# Side-chain requirements for a nanobody against a SiaC family protein

A hydrophobic patch bordered by opposite charges poses a mixed chemical problem: a binder must cover the nonpolar surface while accommodating lysines on one side and carboxylates on the other. The site considered here is a largely helical face of a SiaC family regulatory phosphoprotein domain-containing protein from the Bacteroidota/Chlorobiota group.

Target sequence: MENLIIEGVKSTYFTPQVIFNAETGECSITGESYLEDTWDFYRPILGWLKQYAEEVKNPVTFTFDLTYYNTSSSKCFLDIVKQLKEYQDAGGSVVINWKHPEDDDDIREEAEDYKNFLNIDINIISY

Starting nanobody (VHH): QVQLQESGGGLVQPGGSLRLSCAASGTIFDFIAVGWYRQAPGKERELVASILTADDENYAESVEGRFTISRDNVKNTLYLQMNSLKPEDTAMYYCRDLFSRSWGQGTQVTVSS

Modelled complex:
Amino acid sequence: MENLIIEGVKSTYFTPQVIFNAETGECSITGESYLEDTWDFYRPILGWLKQYAEEVKNPVTFTFDLTYYNTSSSKCFLDIVKQLKEYQDAGGSVVINWKHPEDDDDIREEAEDYKNFLNIDINIISY
Amino acid sequence: QVQLQESGGGLVQPGGSLRLSCAASGTIFDFIAVGWYRQAPGKERELVASILTADDENYAESVEGRFTISRDNVKNTLYLQMNSLKPEDTAMYYCRDLFSRSWGQGTQVTVSS
Repeated sequence: MENLIIEGVKSTYFTPQVIFNAETGECSITGESYLEDTWDFYRPILGWLKQYAEEVKNPVTFTFDLTYYNTSSSKCFLDIVKQLKEYQDAGGSVVINWKHPEDDDDIREEAEDYKNFLNIDINIISY
Repeated sequence: QVQLQESGGGLVQPGGSLRLSCAASGTIFDFIAVGWYRQAPGKERELVASILTADDENYAESVEGRFTISRDNVKNTLYLQMNSLKPEDTAMYYCRDLFSRSWGQGTQVTVSS
């Protein structure tokens, strides 16, 4: 399957940079996510992960490296983490990294909520 | 802005029952990632029960089979039915809504003879 590469947009709305590597299983979402039609942006991301889990079945390392996002983006992040949890429960190897600025407690707490609510390990990395 | 308000705490004997409520007010939201935490004196806050999206309910091992989380999306209210209460369940109980990043002020539950 092909890589998923989406360049970030910084305009009246923001989309992150997306780099999903089908050969290594290294996946990252970096930057800012503030847009009105978040489902249309994140639907291909969820679809790629589903296909990877069904067809490639290699280890996945997923990194959230975000500095700003709206609530509808957070709902999509929850869907991504749930899908990674499903892959892990099916026997897949999953590592989730969640990066946040040291002074941003709200971003850090969101990852802690995902760990608690989904009973999944997330490496929370302050910078 | 979402505001969460817990109620239903109190003093109860071991083996008793309580029903906690968490009423949400403020901006429109769908109450799809919500939970109950508790914090006993000198201990860290711990997740007791949660609901994610549809009916994906999760419980801490220490309360499984005794506590039931539920929600009423028409009333924007989250509930925790607590049965077979033990002294170890004594804590301040907090409501959490993940997407609004809101905490309630807490309601005290005390289980003692």

Numbering runs sequentially along each chain and follows no antibody scheme. All structures and binding effects come from computation, not experiment.

In the starting model, binder Y37, L47, S50, L52 and L98 surround target F117. Binder D30, I32 and F99 meet target K75, while binder R96 and R101 face the target's acidic residues D106, E109, E110 and D113. Each step makes substitutions in the current lead, the best nanobody so far, and is judged against it.

## The K75 flank and the F117 patch

Step 1, D30L+R96N+F99Y, ranks far worse than the starting design, and no reliable pose emerges. The substitutions remove the charges that pair binder D30 with target K75 and binder R96 with target E109 and D113, and add a hydroxyl to a packed ring. Any of these could contribute.

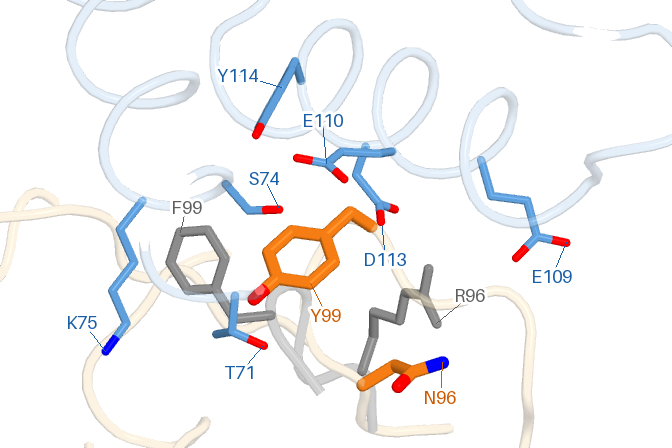
F99Y and R96N are laid onto the earlier pose near target K75, E109 and D113, with old side chains gray, new ones orange and target residues blue. Each close-up shows one of several predicted models, with close polar atoms joined by dashes; the text follows the consensus of the predictions, so the two can differ.

In step 2, I32V+L52Q+F99L leaves predicted affinity about level and is not kept. The shorter V32 loses target K75, and L99 holds target S74 and K75 but releases T71 and L78. Binder Q52, S50 and T53 form new hydrogen bonds, which may offset the reduced packing and the polar contacts lost along the acidic edge.

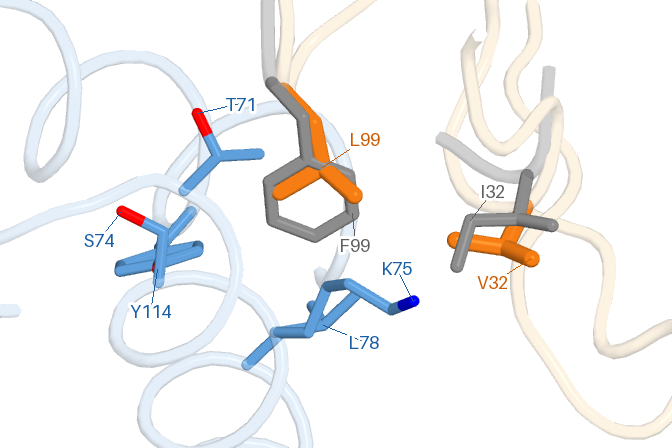
F99L and I32V are shown with target T71, S74, K75 and L78.

Step 3, D30G+V34T+F99N, has a strongly negative predicted effect. The variant cannot be placed with confidence. Glycine cannot bridge to target K75, and the small, polar asparagine is plausibly a poor replacement for a ring lying against target T71, S74, K75 and L78. Threonine also adds polarity near target F117.

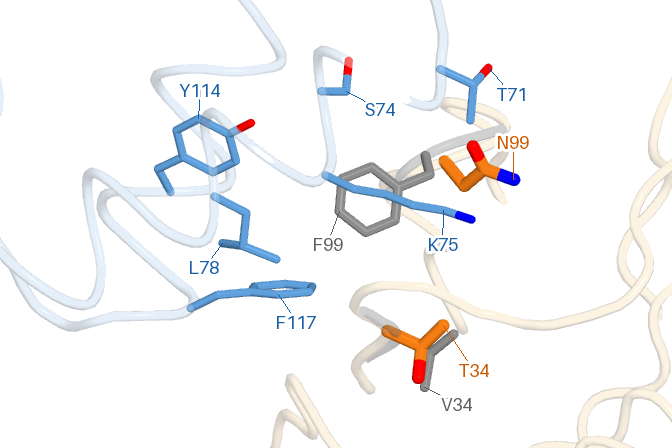
F99N and V34T appear beside target K75, L78 and F117.

With V34E+L52M+D56Y in step 4, predicted affinity falls sharply. The contacts do not explain this: M52 retains leucine's packing against target L78, F117 and L118, and Y56 exchanges a marginal contact with target K82 for packing on L118. One possibility is that E34 brings a poorly solvated charge close to the hydrophobic patch.

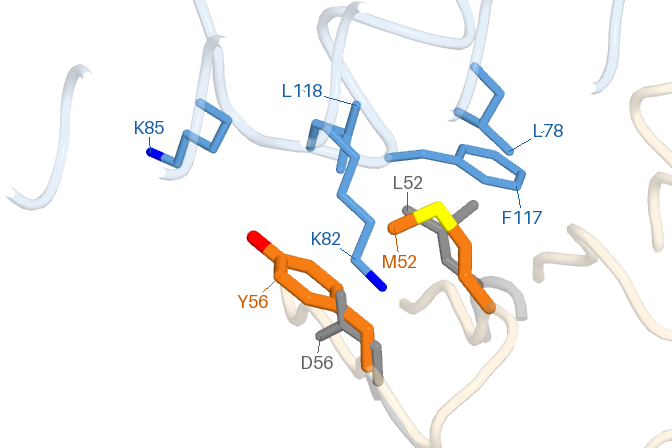
L52M and D56Y are drawn with target L78, K82, F117 and L118.

Step 5, D30K+S50Y+L98W, underperforms badly in silico and yields no dependable complex. Lysine puts a like charge where aspartate pairs with target K75. Binder S50 and L98 already lie against target F117, so large aromatic replacements may overfill that space.

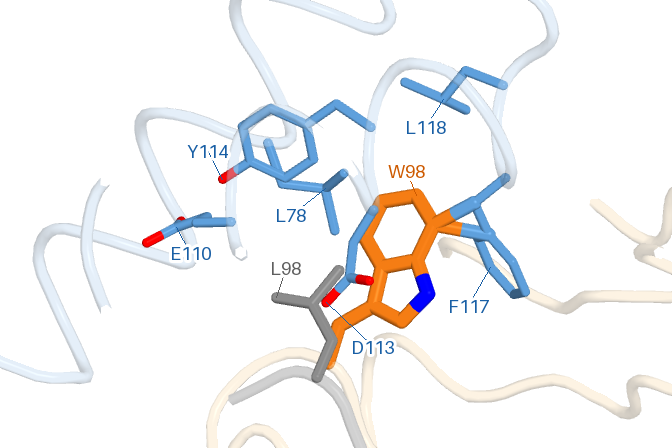
L98W is shown among target D113, Y114, F117 and L118.

In step 6, D30E+V34A+L98I ranks better and becomes the current lead. Like leucine, I98 packs against target D113, Y114 and F117, and A34 only grazes F117, as valine does. E30 does not hold the salt bridge to target K75, and binder L52 loses target L118. The contacts therefore offer no clear reason for the gain.

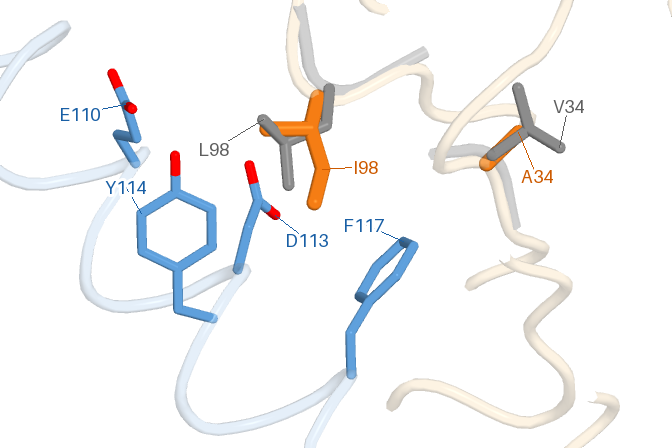
L98I and V34A appear with target E110, D113, Y114 and F117.

## The CDR2 rim and the CDR3 contacts

Step 7 introduces I28S+T53P+D56E, and predicted affinity rises, so all three are carried forward. D56 has no stable contact in the preceding lead, whereas E56 forms a salt bridge with target K82, plausibly through the reach of its extra methylene. P53 gives up threonine's hydrogen bond to K82 and brushes target L78. Binder position 28 stays off the interface. The new bridge is an attractive explanation, but this step does not isolate it.

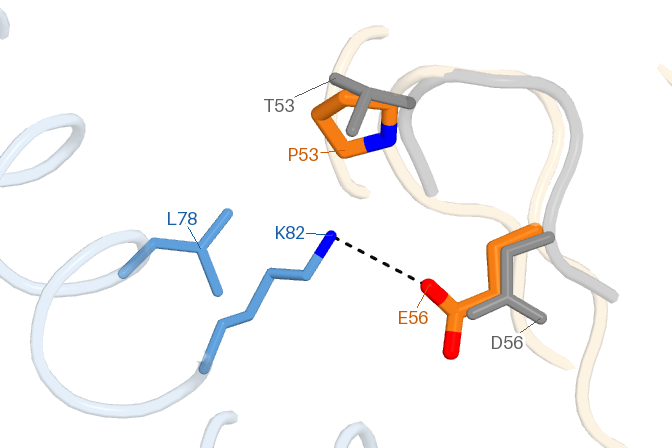
T53P and D56E are shown beside target L78 and K82.

For A34M+F99Q+R101N, step 8, the predicted effect is strongly negative, with no trustworthy pose. Asparagine removes the charge that links binder R101 to target D106 and E110. Glutamine replaces the ring covering target S74, K75 and L78 with a polar amide, and methionine may crowd target F117.

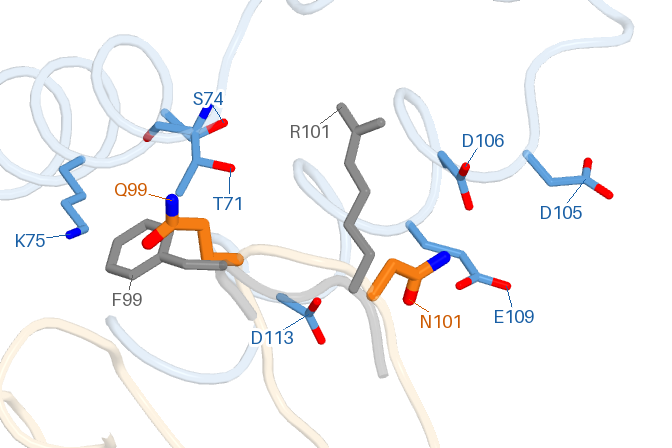
F99Q and R101N are overlaid on the earlier pose near target S74, K75 and D106.

Step 9, F29A+A34S+D55G, ranks about the same, and the current lead stands. Binder positions 29 and 55 have no persistent target contact before or after, and S34 skims target F117 much as alanine does. Elsewhere, binder E30 gains a salt bridge to target K75 while binder R101 loses its bridge to target D106, changes that may cancel.

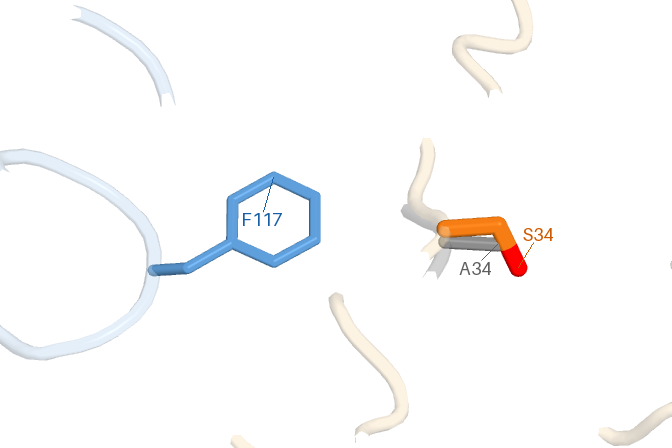
A34S is drawn next to target F117.

Predicted affinity falls steeply with S50N+L52P+F99I in step 10. No binding mode is well defined. Binder S50 and L52 both rest on target F117 in the current lead, and proline may distort the loop that presents them. The β-branched isoleucine may also fit the surface around target K75 less well than phenylalanine.

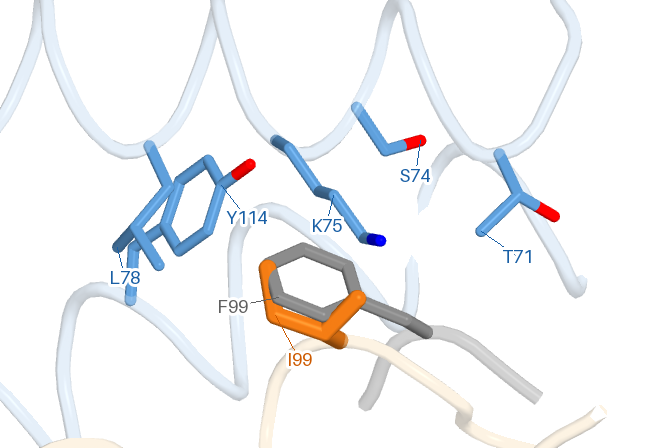
F99I appears with target T71, S74, K75 and L78.

Step 11, S50Y+R96G+I98V, ranks far worse and leaves the pose uncertain. Glycine deletes the side chain that bridges to target E109 and D113, and tyrosine again adds bulk beside target F117. Both seem more disruptive than trimming a carbon from binder I98, although their effects cannot be separated.

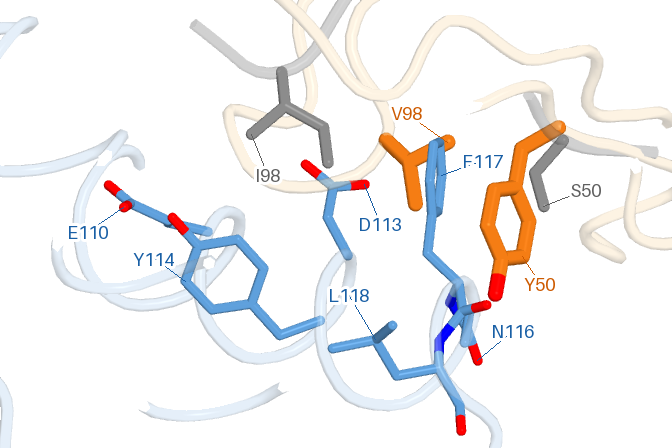
S50Y and I98V are superimposed on the earlier pose beside target D113, Y114 and F117.

In step 12, L52M+F99G+R101T underperforms by a wide margin in silico. Without a credible complex, only the old contacts offer clues. Methionine keeps a nonpolar side chain at a position facing target F117, but glycine abandons the packing around target K75, and threonine cannot replace arginine's charge opposite target D106 and E110.

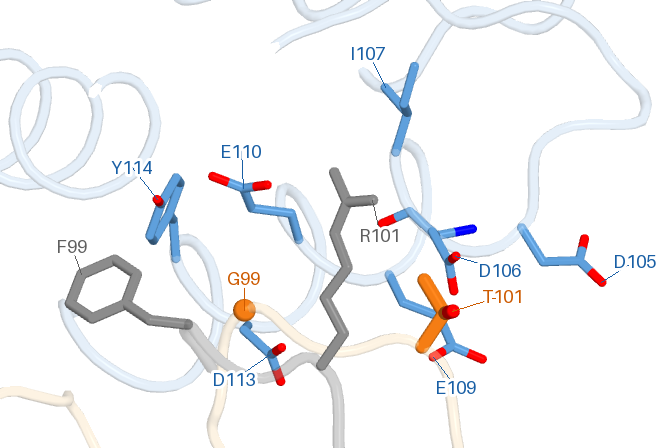
F99G and R101T are laid onto the earlier pose near target D106, E110 and Y114.

## The central patch and its charged borders

Step 13, G35A+L52I+R96K, ranks far worse. This is despite several added contacts: A35 packs against target F117, I52 extends from F117 to target K82 and L118, and binder N58 gains hydrogen bonds. K96 also preserves the bridges to target E109 and D113. However, binder Y37 loses its hydrogen bond to target N116 and its packing on F117, and binder I98 loses target Y114. The new side chains may gain their contacts by displacing better ones.

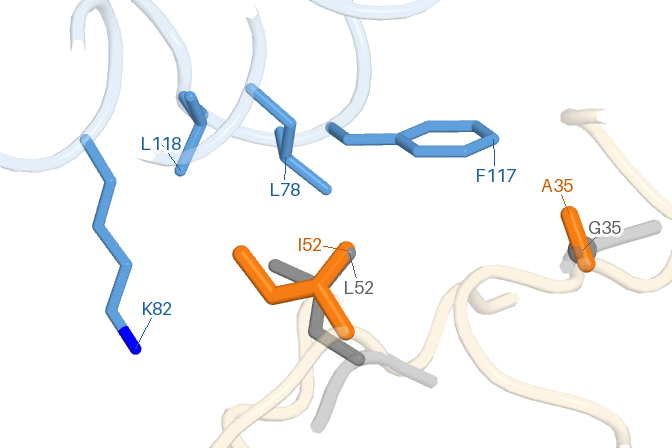
L52I and G35A are shown with target K82, F117 and L118.

With F29T+I32D+I98V, step 14 outperforms the current lead in silico and replaces it. Where I32 makes only glancing contact with target K75, D32 forms a salt bridge, a natural match for the lysine's amine. V98 keeps the packing on target D113, Y114 and F117, and T29 stays out of steady contact. Binder L52 regains target L78 and L118, while binder R101 loses its bridge to target E110. Both the new ion pair and the repacking may contribute.

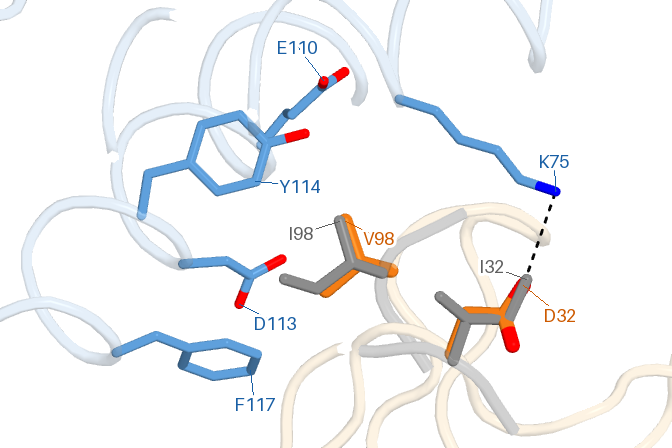
I98V and I32D appear beside target K75, D113, Y114 and F117.

Step 15 applies E56R+R96S+V98G, and predicted affinity falls heavily. The model settles on no convincing arrangement. Arginine reverses the charge facing target K82, serine removes the charge paired with target D113, and glycine probably leaves a gap over target Y114 and F117.

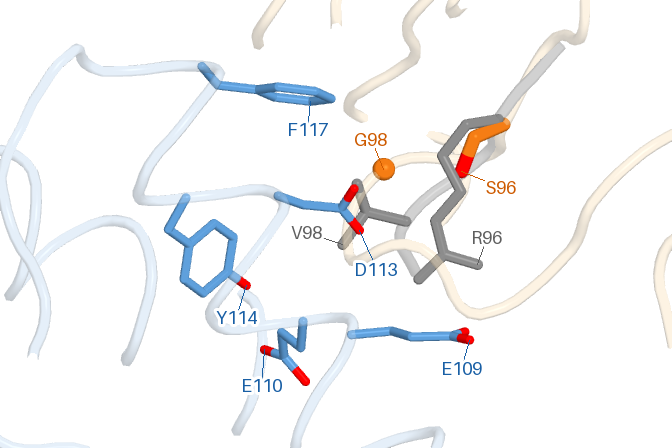
V98G and R96S are overlaid on the earlier pose with target E109, D113, Y114 and F117.

In step 16, S50F+P53Y+R96N has a large negative predicted effect, again without a reliable pose. Aromatic rings replace compact residues lying against target F117 and L78, which suggests crowding. Asparagine also cannot sustain the salt bridge to target D113.

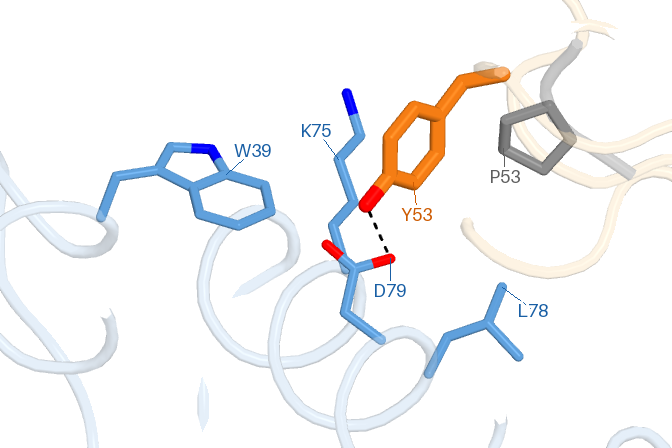
P53Y is drawn with target W39, K75, L78 and D79.

Step 17, A34V+E56D+E57V, ranks roughly level with the current lead and is not adopted. V34 remains marginal to target F117, and binder position 57 makes no lasting contact in either form. D56 loses the bridge to target K82, consistent with its shorter reach, while binder E30 gains one to target K75. Either that gain compensates or the K82 bridge matters only modestly.

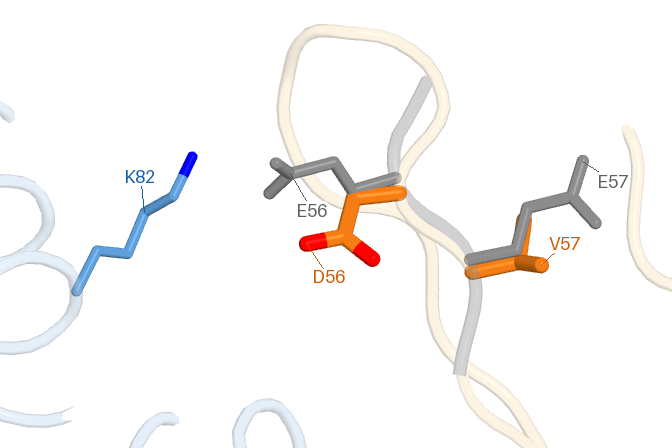
E56D and E57V are shown near target K82.

## The assembled interface

The best design is the lead from step 14, which ranks far better than the start. It combines steps 6, 7 and 14, for a net change of I28S+F29T+D30E+I32D+V34A+T53P+D56E+L98V, and its interface is predicted with confidence.

Final nanobody: QVQLQESGGGLVQPGGSLRLSCAASGTSTEFDAAGWYRQAPGKERELVASILPADEENYAESVEGRFTISRDNVKNTLYLQMNSLKPEDTAMYYCRDVFSRSWGQGTQVTVSS

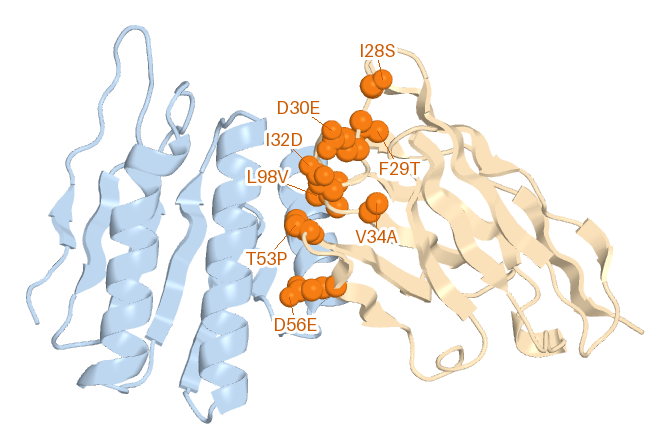
The final complex is shown with the target pale blue, the binder pale orange and side chains that differ from the start as orange spheres.

The predictions favor a close but uncrowded fit around target F117, supplied by binder Y37, L47, S50, L52 and V98. Binder position 98 accepts leucine, isoleucine or valine, position 34 accepts alanine, serine or valine, and position 50 fares best as serine. Binder F99 covers the target helix from T71 to L78, with P53 also resting on L78. Leucine is the only replacement for F99 found in a variant that holds its rank.

Around this core, the predictions favor complementary charge: binder D32 opposite target K75, E56 opposite target K82, and arginines at binder positions 96 and 101 along the acidic edge. In the final model, R96 bridges to target D113 and R101 packs against target D106. Hydrogen bonds from binder Y37, N58 and W103 complete the rim.

The models disfavor variants with aromatic bulk at binder positions 50, 53 or 98, a charge at 34, glycine at 98 or 99, a polar residue at 99, or neutral replacements for the arginines. Because every step combines substitutions, these preferences are inferences from recurring patterns. Added contacts alone do not ensure higher predicted affinity, which appears to depend on matching the border charges while keeping the central packing intact.